The target was the Co-chaperone DjlA N-terminal domain-containing protein from Candidatus Lambdaproteobacteria.

Target sequence: MNKDELVVVFKAAIAMARQDGDLKDNETKLINALLEAGGLSAAEVGGFDGKMDPHPEKKVGALESVKAKRTYLLVLATVAMADGSLDDVEVEYFNQMANRLGVGTINLKALTLDKAVATAKRIVGEASPTADGKGAPQPSDIDLM

Starting minibinder sequence: MSSRRRRRRKLRRRIRIVEFIIDIIIEKAKKKGKLSKKDMEELKIAIKRLKKLEKELEEAEAQ

In silico complex, binder last:
Amino acid sequence: MNKDELVVVFKAAIAMARQDGDLKDNETKLINALLEAGGLSAAEVGGFDGKMDPHPEKKVGALESVKAKRTYLLVLATVAMADGSLDDVEVEYFNQMANRLGVGTINLKALTLDKAVATAKRIVGEASPTADGKGAPQPSDIDLM
Amino acid sequence: MSSRRRRRRKLRRRIRIVEFIIDIIIEKAKKKGKLSKKDMEELKIAIKRLKKLEKELEEAEAQ
Repeated sequence: MNKDELVVVFKAAIAMARQDGDLKDNETKLINALLEAGGLSAAEVGGFDGKMDPHPEKKVGALESVKAKRTYLLVLATVAMADGSLDDVEVEYFNQMANRLGVGTINLKALTLDKAVATAKRIVGEASPTADGKGAPQPSDIDLM
Repeated sequence: MSSRRRRRRKLRRRIRIVEFIIDIIIEKAKKKGKLSKKDMEELKIAIKRLKKLEKELEEAEAQ
């Protein structure tokens, strides 16, 4: 997953999260932490209060990388957990989305917010386009899913 | 009151996820040139779910 794909991931996740209203402060802080871990600024992904893509699914569906699609789902699920754990209906819906993106089921039932955030930070950091070769020595969130 | 906002927020989120699923099913069918029987059944379920969620959101917003 390269940096351009990561920008698409964050733009789509922000757009999806904003479709029901302005982001809450805890959601914004969480997304900023993930952006920082990926070496991105809020400006590079269009900010949190700018013009919103009404169809984020088209850009996510066009990604070639399975890792990018799984990263999108992890970021979106992590943001959804900002208010508390996901309920069983939400877990099912995220898994249906994962299956339809062709990236396999995701084990969201075992995730706490802290673990989801730690995993998301690690994965977006691995996706850096700067191939300094110092990517994650740790298992990716794909291994946890 | 914040409980009501949280419920509406959850309903909108679920709607967007179901819409996303529907669009992916349709996109894959266009690429294959056909809609499989399994895909048709899943699409029918998703559309029914979407209509139910939209009605629930409409009722929640009317308060």

All structures and binding effects below were predicted by computation, and none was measured.

The first mutant, Arg9Leu/Lys28Asp, altered the binder's first helix, whose contacts were unknown because the starting design could not be placed reliably on the target. With these mutations in place, the binder was predicted to roughly match the start. Its placement remained uncertain, and the start stayed the running best.

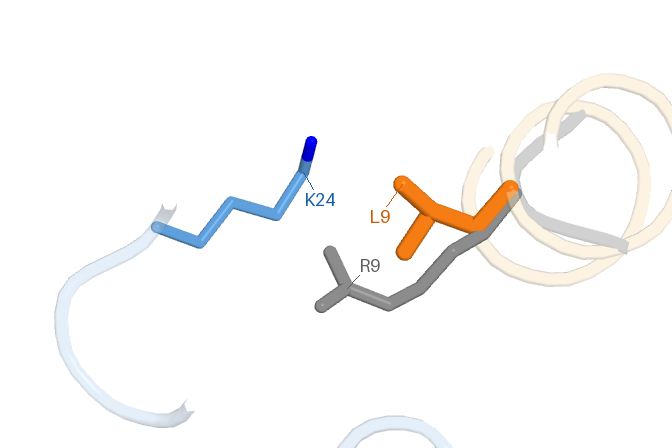
Arg9Leu near target Lys24, with the old binder laid onto the new pose, the old side chain gray, the new one orange and target residues blue. The close-ups each come from a single predicted structure, whose polar contacts are dashed; the description keeps to bonds found in a majority of the models.

Ile24Leu/Lys28Asn changed two first-helix residues, again without known partners. Swapped into the running best, the pair boosted predicted binding and was kept. A defined pose emerged: Leu24 lay against target Glu57, Arg100 and Leu101, while Asn28 hydrogen-bonded to the Arg100 backbone. A better nonpolar fit or one less positive charge near Arg100 could have helped.

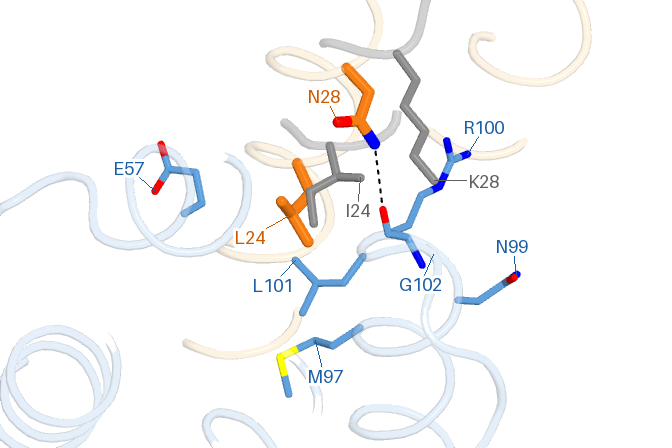
Ile24Leu/Lys28Asn with target Glu57, Arg100 and Leu101.

Arg16Met/Asn28Asp replaced that asparagine and a first-helix arginine that touched target Met16 and Gln19, hydrogen-bonded to nearby backbone and paired with Asp20. When these mutations were made, predicted binding stayed put, so neither was retained. The methionine rested on target Met16, Gln19 and Pro56, and Asp28 formed a salt bridge with Arg100. Gains and losses apparently balanced.

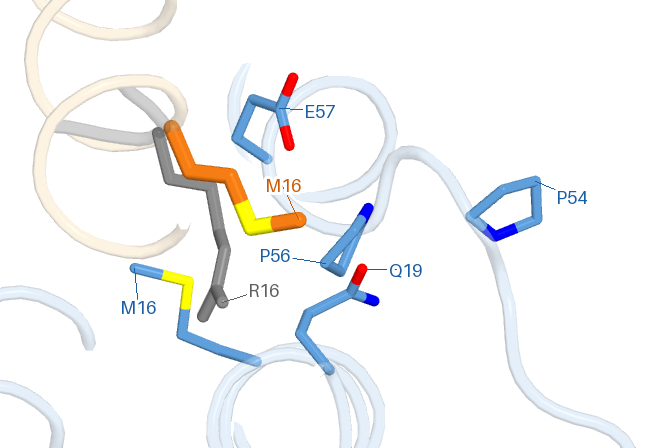
Arg16Met with target Met16, Gln19 and Pro56, the old binder laid onto the new pose.

Arg9Phe removed a first-helix arginine that lay beside target Lys24 and formed salt bridges with Asp20, Glu27 and Asp83. With Phe9 in place, the binder was predicted to underperform the running best. It no longer settled into a reliable pose, probably because an uncharged ring could not satisfy that acidic cluster.

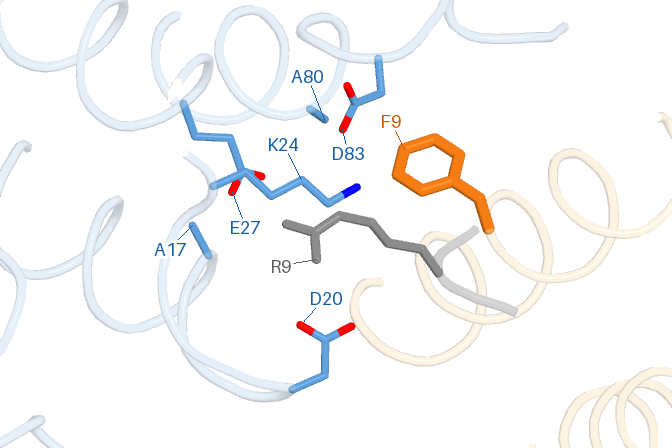
Arg9Phe with target Asp20, Lys24, Glu27 and Asp83.

In Arg14Lys/Asp23Phe, both on the first helix, the original arginine paired with target Asp87 and touched Val89 and Tyr93, while the aspartate sat against the like-charged Glu57. Swapped in, the pair strengthened modelled binding and became the running best. Lys14 kept the arginine's partners and added target Glu90, Phe23 leaned on Lys58, and binder Lys10 gained bonds to Ser85 and Glu90. Relief of charge repulsion plausibly contributed, though neither mutation was tested alone.

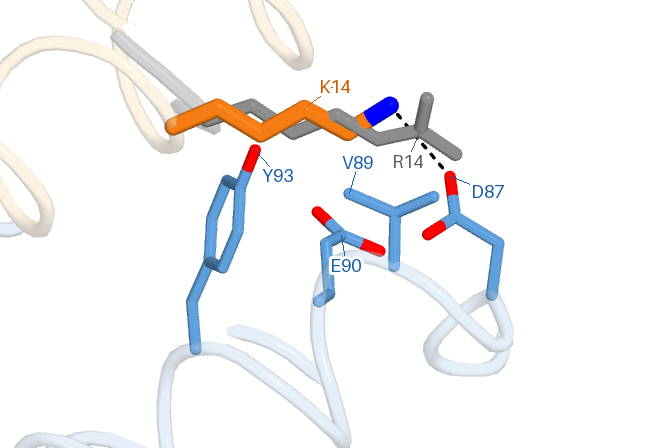
Arg14Lys with target Asp87, Val89, Glu90 and Tyr93.

Arg6Asn altered a residue early in the first helix that only grazed target Asp83. On making it, predicted binding held steady, and the running best was unchanged. Asn6 merely brushed target Lys24, suggesting that this peripheral position contributed little.

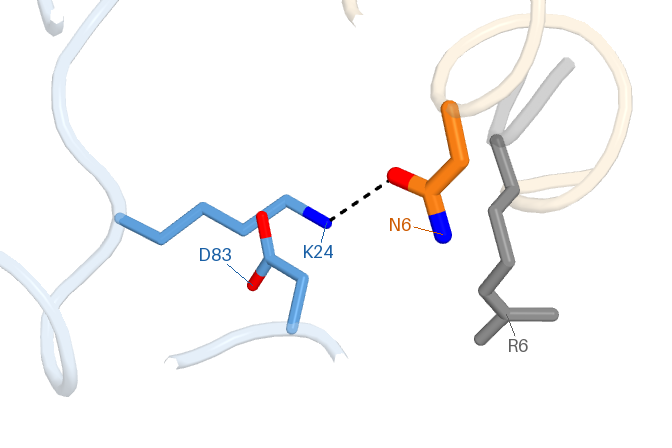
Arg6Asn with target Lys24 and Asp83.

Lys14Tyr/Ala29Val exchanged the lysine paired with target Asp87, along with a first-helix alanine lacking any lasting contact. So mutated, the binder was predicted to fall far short of the running best. Tyr14 kept the same neighbors but offered Asp87 only a hydrogen bond, and Val29 found no partner. Losing the positive charge was a likely cause, although valine's poorer fit to helices might also have mattered.

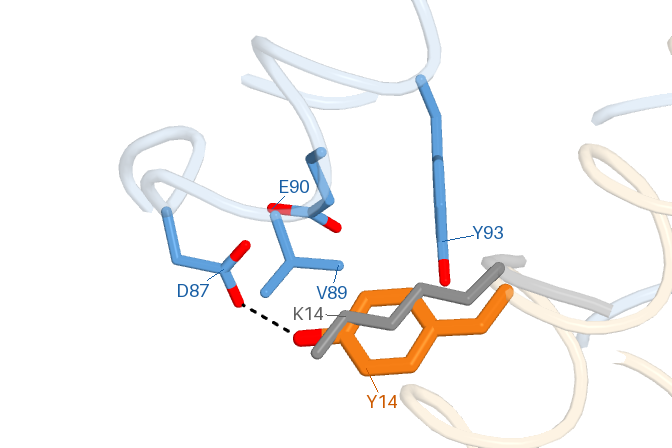
Lys14Tyr with target Asp87, Val89, Glu90 and Tyr93.

Lys10Gln neutralized a first-helix lysine that hydrogen-bonded to the target's Ser85 backbone and formed salt bridges with Asp87 and Glu90. Introduced into the running best, it impaired predicted binding and was dropped. Gln10 hardly reached target Glu90, implying that this acidic pocket needed charge as well as polarity.

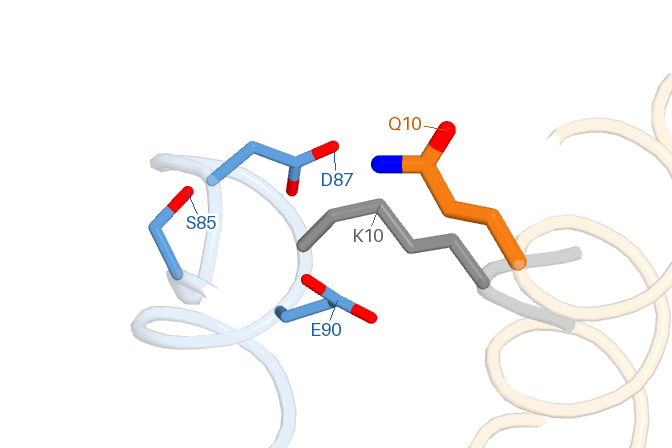
Lys10Gln with target Ser85, Asp87 and Glu90.

Lys10Glu/Glu42Asp reversed the charge of that same lysine and shortened a second-helix glutamate paired with target Arg100. With both made, predicted binding went down sharply. The pose shifted, leaving Glu10 against target Ser85 and near the like-charged Asp83, while Asp42 kept the Arg100 bridge and touched Met97. Repulsion at position 10 would fit the glutamine result.

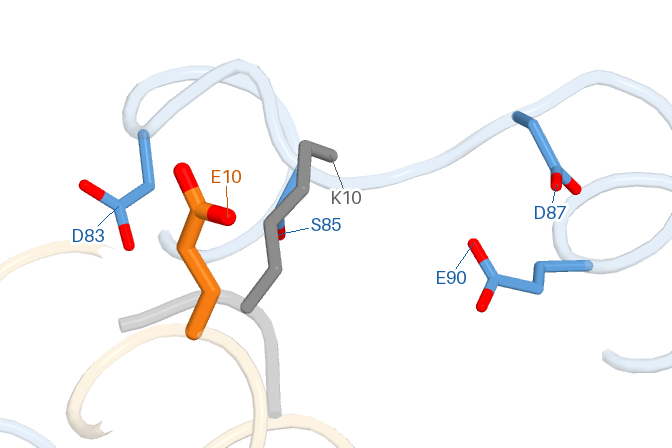
Lys10Glu with target Asp83, Ser85, Asp87 and Glu90.

Val18Tyr/Arg49Thr changed a residue on each helix, both resting on target Tyr93; the arginine also bonded to Glu92 and Gln96. Carrying these mutations, the binder was predicted to do far worse than the running best. No dependable pose remained. Tyr18 may have crowded target Tyr93, or the short threonine may have left the arginine's partners unsatisfied.

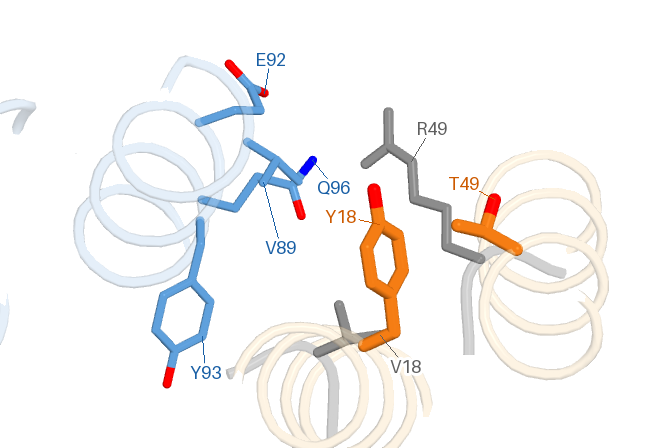
Val18Tyr/Arg49Thr with target Val89, Glu92, Tyr93 and Gln96.

Lys31Pro replaced a lysine late in the first helix that skimmed target Gly61. Swapped into the running best, it did not appreciably alter predicted binding and was not adopted. Pro31 made no persistent contact. Proline usually disrupts helices, but was perhaps tolerated this far from the center of the interface.

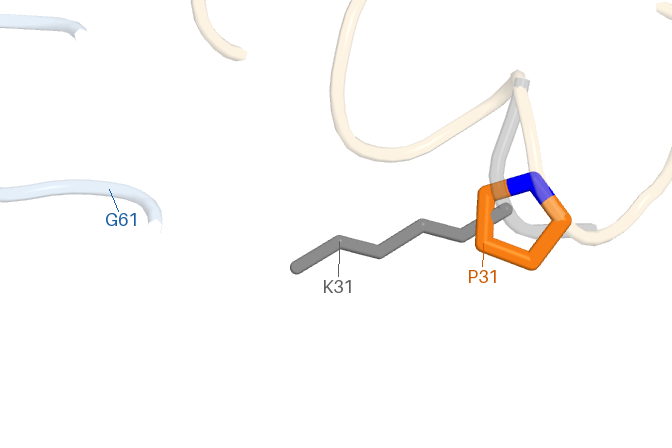
Lys31Pro with target Gly61.

Arg12Glu/Phe23Tyr changed a first-helix arginine that touched target Gln19 and paired with Asp20, plus the phenylalanine on Lys58. When the pair was introduced, predicted binding went down. Tyr23 contacted target Glu57 and Lys58, while Glu12 pressed against Asp20, making charge repulsion a plausible explanation.

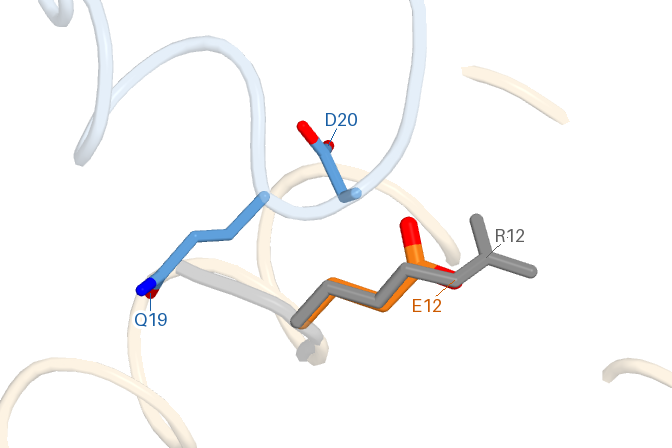
Arg12Glu with target Gln19 and Asp20.

Arg12Asn/Asn28Tyr replaced the same arginine and the asparagine bonded to the target's Arg100 backbone. With these in place, the binder was expected to match the running best, which was retained. Asn12 lay against target Asp20, and Tyr28 had no consistent partner. Neither the lost salt bridge nor the lost hydrogen bond seemed essential.

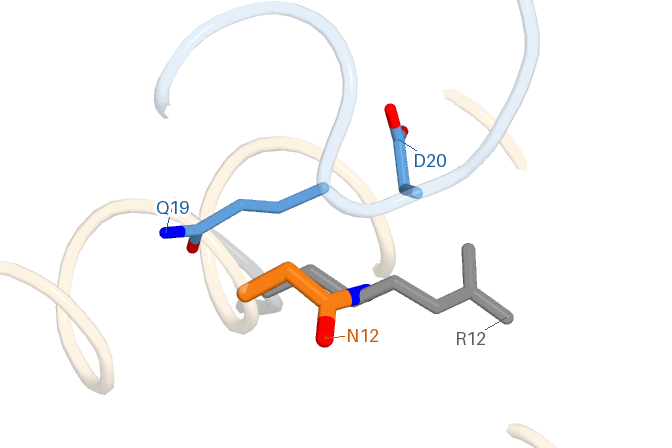
Arg12Asn with target Gln19 and Asp20.

Arg13His/Arg16Tyr removed two first-helix arginines: Arg13 touched target Ala80 and paired with Asp83 and Glu90, while Arg16 touched Met16 and paired with Glu57. Placed in the running best, the mutations weakened modelled binding. His13 contacted only target Met16, and Tyr16 lay along Ala15, Met16 and Gln19, hydrogen-bonding to the Ala12 backbone. These contacts apparently could not replace the salt bridges.

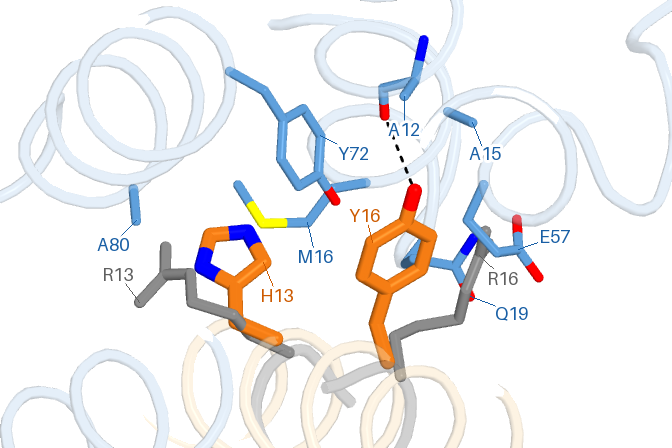
Arg13His/Arg16Tyr with target Ala12, Ala15, Met16, Gln19 and Ala80.

Arg12Ala/Arg13Lys changed the neighboring arginines that engaged target Asp20 and the Asp83/Glu90 pair, respectively. On making both mutations, predicted binding fell steeply. Ala12 scarcely met target Gln19, and Lys13 paired with Glu27 and Asp83 but left Ala80 and Glu90. Charge alone seemed insufficient at position 13, though the truncation at 12 could have shared the blame.

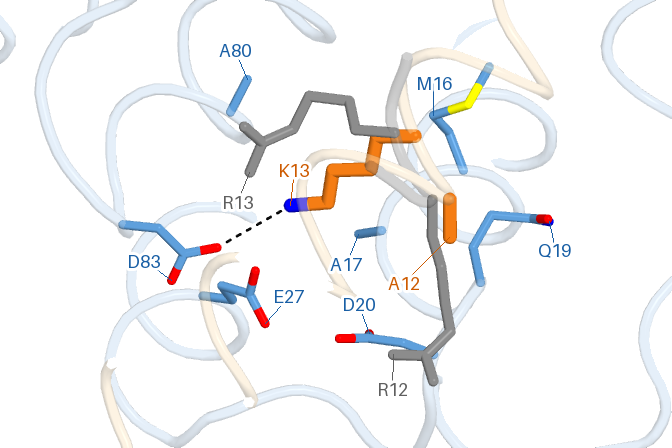
Arg12Ala/Arg13Lys with target Gln19, Asp20, Glu27, Ala80 and Asp83.

Ile17Met altered a first-helix residue nestled against target Tyr93, Phe94 and Met97. With it in place, the binder was predicted to outbind the running best, and it took over that role. Met17 kept those neighbors and reached target Glu90, while binder Phe20 gained Val60. The longer, unbranched side chain probably fitted this hydrophobic patch more closely.

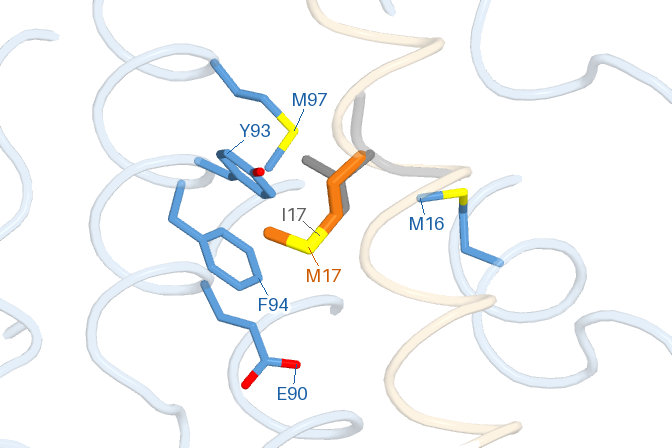
Ile17Met with target Glu90, Tyr93, Phe94 and Met97.

Ala46Tyr/Ile47Leu changed two second-helix residues that had no stable contact with the target. Swapped into the running best, the pair improved predicted binding and was carried forward. Tyr46 settled against target Gln96, whereas Leu47 stayed out of contact. The ring may have widened the interface, but an effect of leucine on the binder's fold could not be excluded.

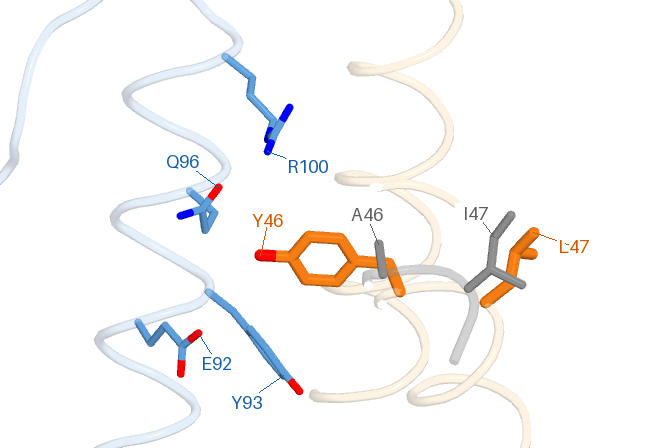
Ala46Tyr/Ile47Leu with target Glu92, Tyr93, Gln96 and Arg100.

Arg8Ile/Arg13Lys replaced a first-helix arginine with no regular partner and the one spanning target Ala80, Asp83 and Glu90. When these mutations were made, predicted binding declined. Ile8 likewise found no partner, and Lys13 turned toward target Asp20 and Glu27. Lysine had again failed to reach Glu90, suggesting that arginine's longer, broader side chain mattered.

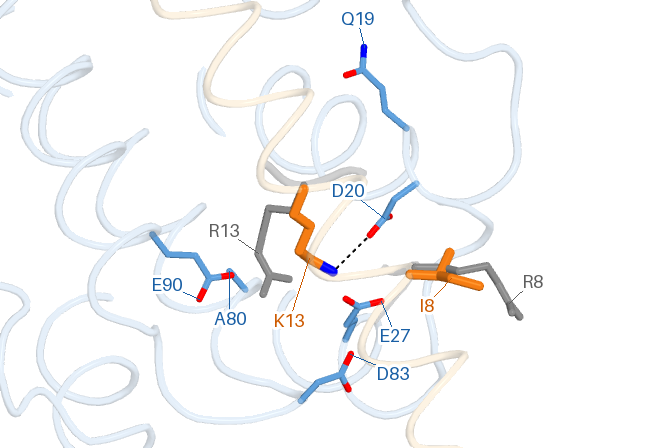
Arg8Ile/Arg13Lys with target Asp20, Glu27, Ala80, Asp83 and Glu90.

Arg9Tyr/Arg16Val replaced the arginine now paired with target Glu27 and Asp83, and the one resting on target Met16. With both in place, the binder was predicted to underperform the running best. Tyr9 touched target Asp20 and hydrogen-bonded to Glu27, Val16 met Met16 and Gln19, and binder Arg13 lost its Asp83 bridge. As with phenylalanine, a ring at position 9 seemed a poor substitute for charge.

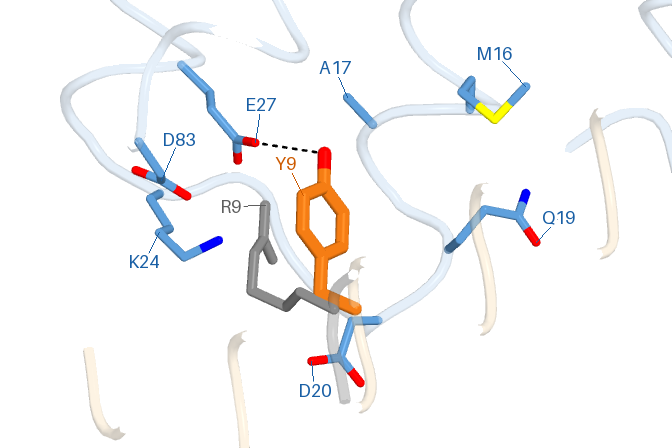
Arg9Tyr with target Asp20, Lys24, Glu27 and Asp83.

The best design overall combined Arg14Lys, Ile17Met, Asp23Phe, Ile24Leu, Lys28Asn, Ala46Tyr and Ile47Leu. It had a confidently modelled interface and was predicted to bind far better than the start.

Final sequence: MSSRRRRRRKLRRKIRMVEFIIFLIIENAKKKGKLSKKDMEELKIYLKRLKKLEKELEEAEAQ

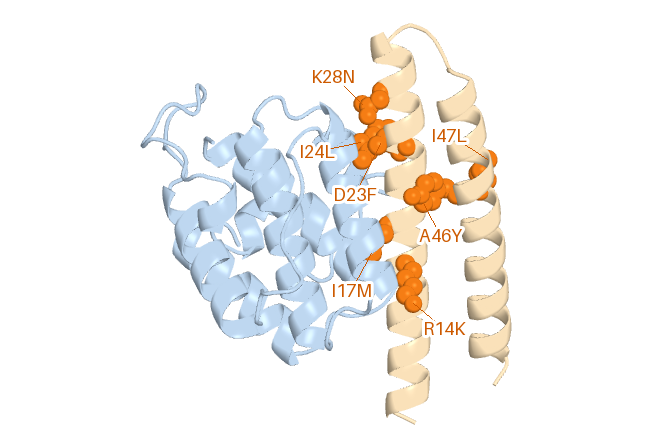
The final complex, with the target pale blue, the binder pale orange and side chains differing from the start as orange spheres.

The predictions favored a first helix that met the target's acidic region with positive charges: Arg9 for Glu27 and Asp83, Lys10 for Asp87 and Glu90, Arg13 for Asp83 and Glu90, and Lys14 for Asp87. Further along, they favored nonpolar side chains: binder Met17, Val18, Phe20, Ile21 and Leu24 covered the surface around target Tyr93, Phe94, Met97 and Leu101, with Phe23 against Glu57 and Lys58. The second helix supported this with an acidic Glu42 for target Arg100, an aromatic Tyr46 on Gln96 and a long Arg49 on Tyr93. Binder positions 6, 28 and 31 appeared tolerant.

The predictions argued against replacing Arg9 with an aromatic residue or neutralizing Lys10. Less certainly, since these came in paired mutations, they also disfavored acids at binder positions 10, 12 and 23, lysine or histidine at 13, tyrosine at 14, and enlarging Val18 while shortening Arg49.